Designing a minibinder for an SH3 domain

The target is an SH3 domain from human peripheral-type benzodiazepine receptor-associated protein 1. Its binding site combines aromatic side chains with loops rich in acidic residues, and the starting design is a helical minibinder of 93 residues.

Target sequence: ARIQVFLARYSYNPFEGPNENPEAELPLTAGEYIYIYGNMDEDGFFEGELMDGRRGLVPSNFVERVSD

Starting binder: SLASLEAEERALRRELYDKLMSRGDLFSEERLRRYARRFERLPPDKLPSFYVGAMKALREGAREKGVDVDEFIAELNEIFDAYMAVSAERRRQ

Modelled complex:
């Protein structure tokens, strides 16, 4: 599977929103690096992994690809 | 100025909501009522989480109706990004 390095554009706390399953999402801190696996899903999320190994869903527009 | 940034932030927030509601047909009645109740009271630091949830709901409704919303979402994201930039600048003041 394709793995890419992204950067969090914005801080994000899934538990502050109206989402039904916030525990499946990753909280983000602006400026931190995130590994992204594969492509965006139907809901507009990536499957990601924080540097400390936690995995979960990230909003695709809250991250940007690092290289290029 | 701080007052100018606050006014711009409010305008972008309104623009975002108005554009989102231009496709209100893609949301359930219950969700529309919840959005109307919450939007006016939503603090700036909670808007990003609200927006993520709204985008997920929008994509879900679009799939149910067989509607392609990719361009619409890109337009919403432009407004959202502008809001976030102004909000960050305001917080620095």
């Amino acid at each position: 599977a394709r793995i890419q390095v992204f950067l969090a554009r914005y801080s994000y706390n899934p538990f502050e929103g109206p989402n039904e399953n916030p525990e499946a999402e990753l909280p983000l801190t602006a400026g931190e690096y995130i590994y992204i696996y594969g492509n965006m899903d139907e809901d507009g999320f990536f499957e990601g992994e924080l540097m400390d190994g936690r995995r979960g869903l990230v909003p695709s527009n809250f991250v940007e690809r690092v290289s290029d | 100025s701080l007052a100018s940034l606050e006014a711009e932030e409010r305008a972008l927030r309104r623009e975002l909501y108005d554009k989102l509601m231009s496709r209100g047909d893609l949301f359930s009645e219950e969700r529309l009522r919840r959005y109307a109740r919450r939007f006016e009271r939503l603090p700036p630091d909670k808007l990003p989480s609200f927006y993520v949830g709204a985008m997920k709901a929008l994509r879900e409704g679009a799939r149910e109706k067989g509607v392609d919303v990719d361009e619409f979402i890109a337009e919403l994201n432009e407004i959202f990004d502008a809001y976030m930039a102004v909000s960050a600048e305001r917080r620095r003041q």

In the starting complex, binder helix 3 sets V52 against the target's Y12, F45, P59 and F62, then runs past its E42 and D43. Helix 4 meets the target's R9, Y10, N61 and F62. Each trial makes one or more replacements in the baseline, meaning the best design so far, and is judged against it. All structures and outcomes here are computed predictions, untested by experiment.

Trial 1. D81I, in helix 4, is predicted to render the binder far less sticky toward the target. The original aspartate forms a salt bridge with target R9 and a hydrogen bond with target Y10. Isoleucine's side chain can do neither, which probably explains why the variant cannot be placed reliably on the target. The baseline keeps D81.

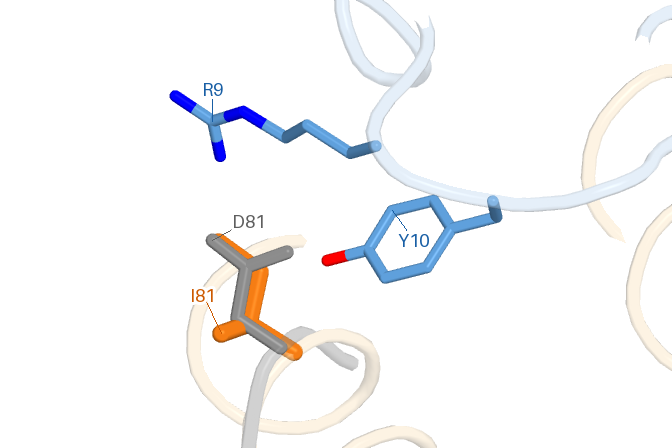
D81I beside target R9 and Y10, with the old side chain in gray, the new one in orange and target residues in blue. Here and below, any dashes link polar atoms that lie close in one sampled model; the text follows the consensus of the predictions, so the two can differ.

Trial 2. This variant combines S49D and R59M in helix 3 with N77E in helix 4. Predicted verdict: a severely impaired binder. In the baseline, S49 hydrogen-bonds to the backbone of target N13 and touches target E16, R59 lies against target D43 and G44, and N77 hydrogen-bonds to target N61. The variant has no trustworthy bound arrangement. Adding negative charge and removing positive charge plausibly suits this acidic site poorly, but no single replacement can be blamed, and none is kept.

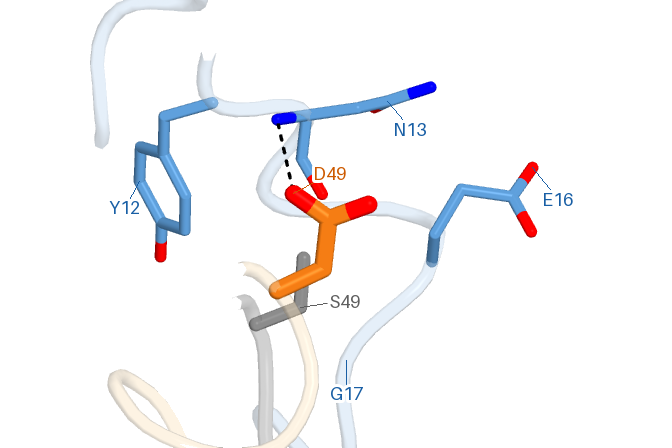
S49D with target Y12, N13, E16 and G17.

Trial 3. Once K56N is in helix 3, affinity is expected to be much lower. The lysine rests against target D43 and F45, whereas with asparagine the binder's position becomes uncertain. A long, positively tipped side chain seems suited to lying along a ring next to an acid, and asparagine is short and neutral. K56 stays.

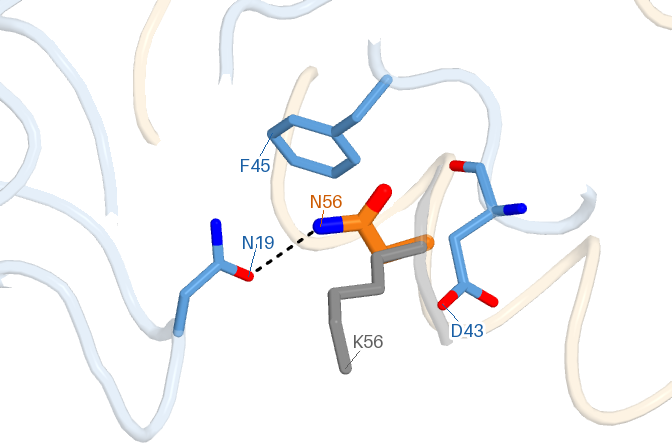
K56N with target N19, D43 and F45.

Trial 4. Together, R10E in helix 1, K65S in helix 3 and M84V in helix 4 make the modelled binder far less sticky. Binder positions 10 and 65 have no lasting contact with the target before or after, and valine still touches target Y10 as methionine did. Elsewhere, binder K56 gains a salt bridge to target D43, while binder N77 loses its close fit against target N61. These mixed shifts do not explain so large a drop. The baseline is unchanged.

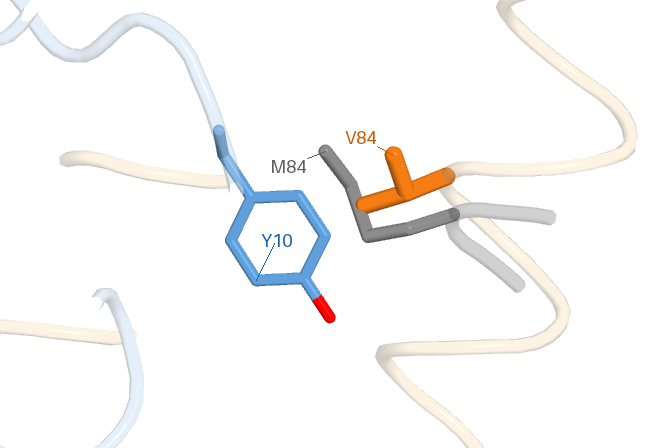
M84V with target Y10.

Trial 5. For S49T in helix 3 with F80M in helix 4, the computed verdict is a badly impaired binder. Serine had bonded to the backbone of target N13, and phenylalanine had nestled against target Y10 and F62. The new complex is too uncertain to read. Losing a ring among aromatic neighbors could be costly, as could threonine's extra methyl group, but the trial cannot separate them. Both replacements are dropped.

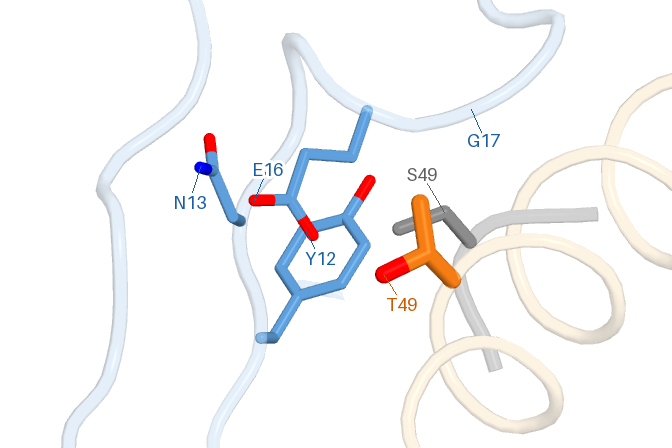
S49T with target Y12, N13, E16 and G17.

Trial 6. With Y35I in helix 2 and E60R in helix 3, predicted affinity is higher. Binder E60 held a negative charge close to target D43, and arginine turns that repulsion into a salt bridge. Binder position 35 makes no regular target contact in either form. The charge reversal is therefore the likelier cause, though it is not tested alone. Both replacements enter the baseline.

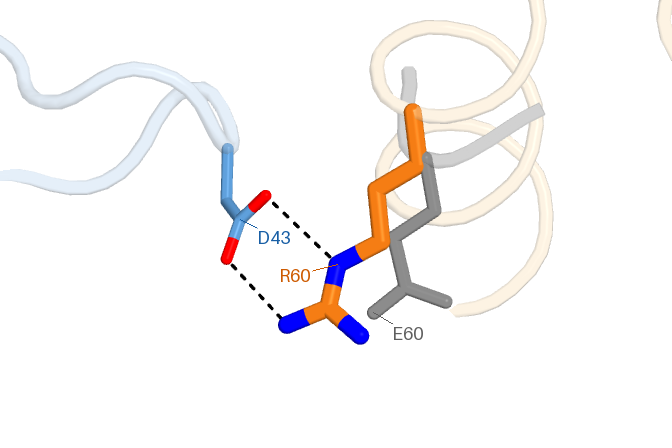
E60R with target D43.

Trial 7. D81E, in helix 4, is predicted to leave the binder less sticky. Glutamate preserves the salt bridge with target R9 but loses the hydrogen bond to target Y10, and binder N77 no longer sits snugly against target N61. Read alongside trial 1, this suggests that the position needs aspartate's shorter reach as well as its charge. The baseline retains D81.

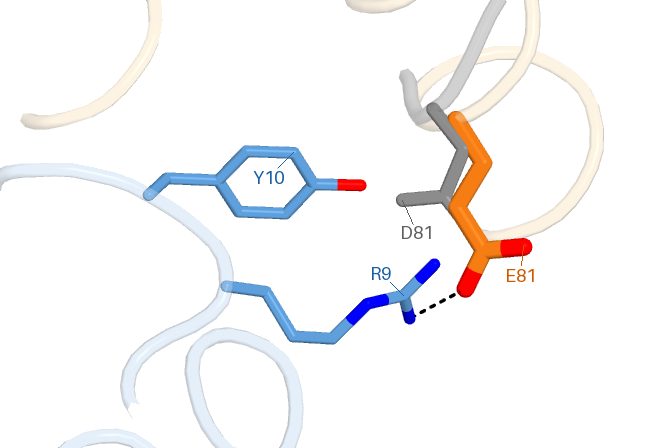
D81E with target R9 and Y10.

Trial 8. Here N77E appears alone in helix 4. Predicted verdict: an impaired binder. Glutamate still touches target N61 but no longer hydrogen-bonds to it, perhaps because it lacks asparagine's ability to donate such a bond. New links from binder R38 to the backbone of target E16, and from binder K56 to target E20, apparently fail to compensate. N77 stays.

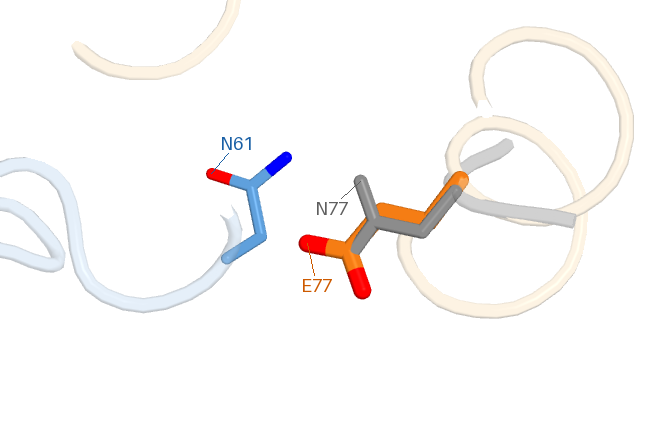
N77E with target N61.

Trial 9. Once S49A in helix 3 and D81E in helix 4 are in the sequence, computed affinity is lower. Alanine gives up the hydrogen bond to the backbone of target N13 and tucks against target Y12 and E16. Glutamate again holds target R9 but loses the bond to target Y10. Since D81E alone was also a setback, it could account for this result, leaving alanine's effect unclear. Neither is adopted from this trial.

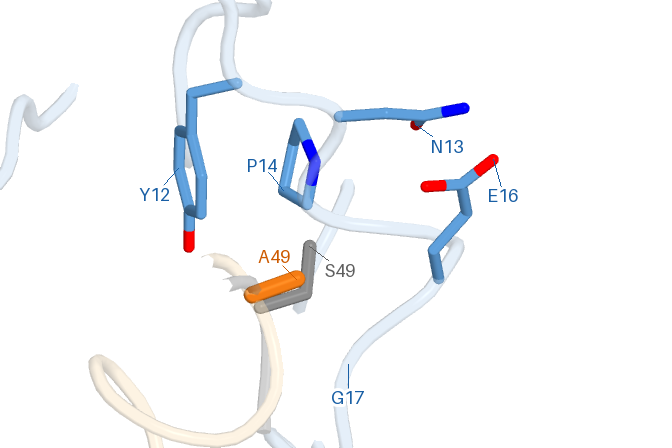
S49A with target Y12, N13, P14, E16 and G17.

Trial 10. S4A in helix 1, P43E in a loop and S49A in helix 3 together render the modelled binder stickier. Only position 49 is consistently at the interface, where alanine leans on target E16 in place of serine's bond to the target N13 backbone. That bond thus appears dispensable, although the gain could also come from the other replacements acting on the binder's own fold. All three join the baseline.

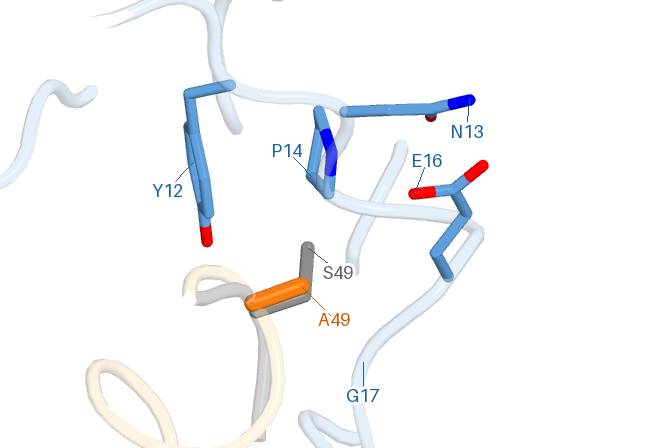
S49A among target Y12, N13, P14, E16 and G17.

Trial 11. For R31V, in helix 2, the predicted verdict is a slightly improved binder. Arginine only grazed target P18, and valine has no sustained contact with the target, so the contacts offer little explanation for the small gain. V31 is carried forward.

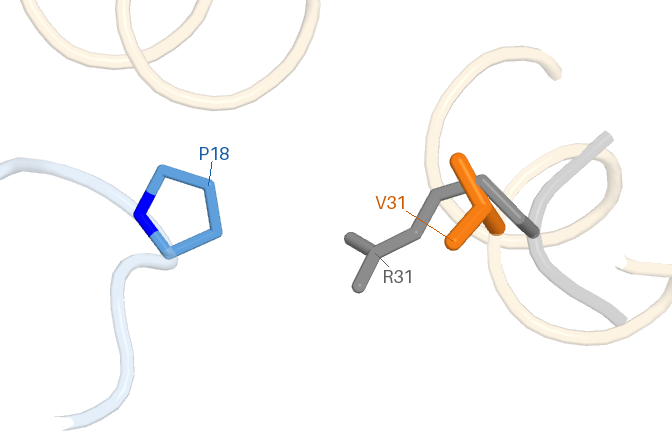
R31V with target P18.

Trial 12. With E29P and V31R in helix 2 and Y83H in helix 4, affinity is expected to be slightly lower. The restored arginine forms a salt bridge with target E20, while binder positions 29 and 83 remain without regular target contacts. Binder R38 now meets target P18, and binder A49 loses touch with target Y12. Proline may disturb its helix, or reversing trial 11 may carry a small cost. Either way, a new salt bridge does not guarantee a gain, and the baseline stands.

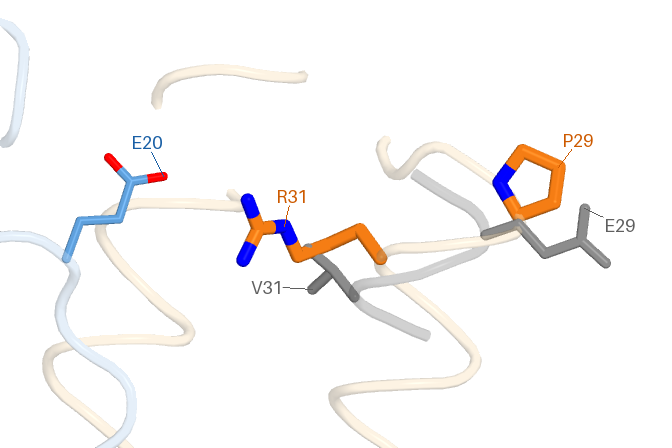
V31R and E29P with target E20.

Trial 13. R38S, in helix 2, is predicted to make the binder about as sticky as before. Neither side chain holds a steady contact with the target here. Binder F50 picks up contacts with target E16 and G17, while binder K46 and A49 ease away from target E16 and Y12, respectively. These shifts may roughly cancel. The baseline keeps R38.

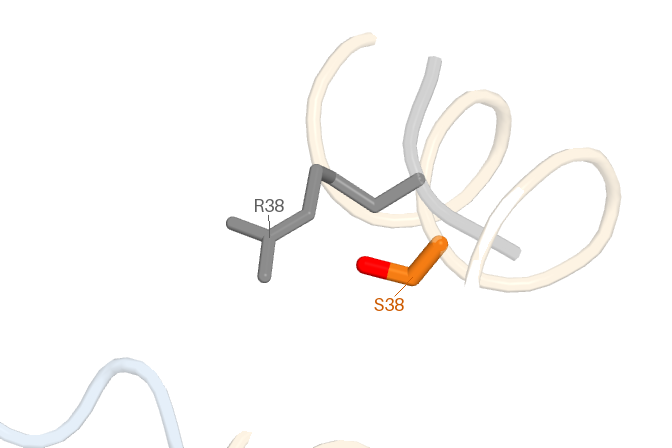
R38S, with no target residue near enough to be drawn.

Trial 14. This variant carries R34L in helix 2 with K56H and R60S in helix 3. Computed verdict: a greatly impaired binder. Histidine still lies against target D43 and F45 but lacks lysine's salt bridge to target E20. Serine loses arginine's bridges to target E20 and D43, and binder R63 loses its bridge to target E42. In return, leucine settles on target P18 and the backbone of binder G53 bonds to target N19. Lost charge pairing is the likely cause, though no replacement is isolated. None is kept.

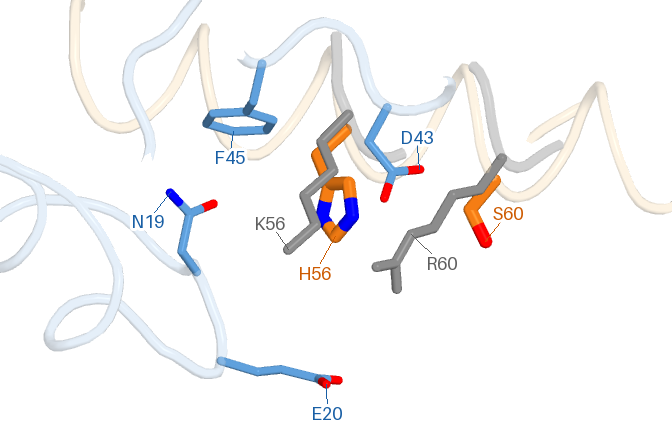
K56H and R60S with target N19, E20, D43 and F45.

The best design overall is the baseline from trial 11, which is predicted to be far better than the start. It carries S4A, R31V, Y35I, P43E, S49A and E60R.

Final binder: SLAALEAEERALRRELYDKLMSRGDLFSEEVLRRIARRFERLEPDKLPAFYVGAMKALRRGAREKGVDVDEFIAELNEIFDAYMAVSAERRRQ

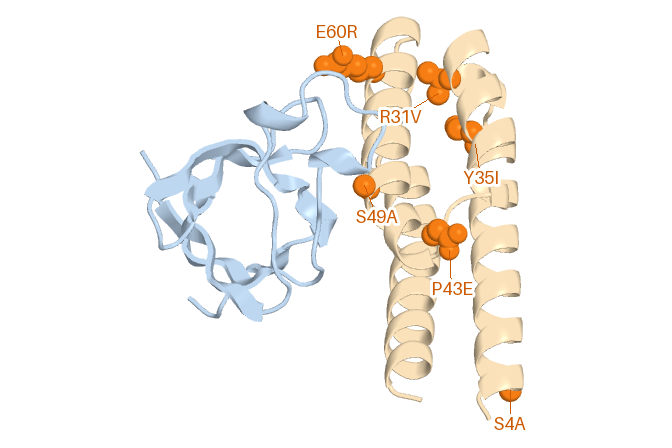
The final complex, with the target in pale blue, the binder in pale orange and side chains that differ from the start as orange spheres.

What does this target want from a binder? The predictions favor a nonpolar center on helices 3 and 4. Binder P48, A49 and V52 cover the patch formed by target Y12, F45, P59 and F62, while binder F80 and M84 cover target Y10. A small side chain suits binder position 49. Keeping F80 and M84 looks prudent, although each was replaced only alongside other changes, and P48 and V52 were never varied.

Around that center, the predictions favor long, positive side chains at binder positions 56, 59, 60 and 63, facing the acidic loops that bear target E20, E42 and D43. Of these, only K56 was tested alone. On helix 4, they favor precise polar partners: binder N77 for target N61, and binder D81 for target R9 and Y10. They argue against placing acids near the target's acidic residues, shortening the basic side chains at binder positions 56 and 60, or giving up the helix 4 hydrogen bonds, even through a replacement as mild as aspartate to glutamate.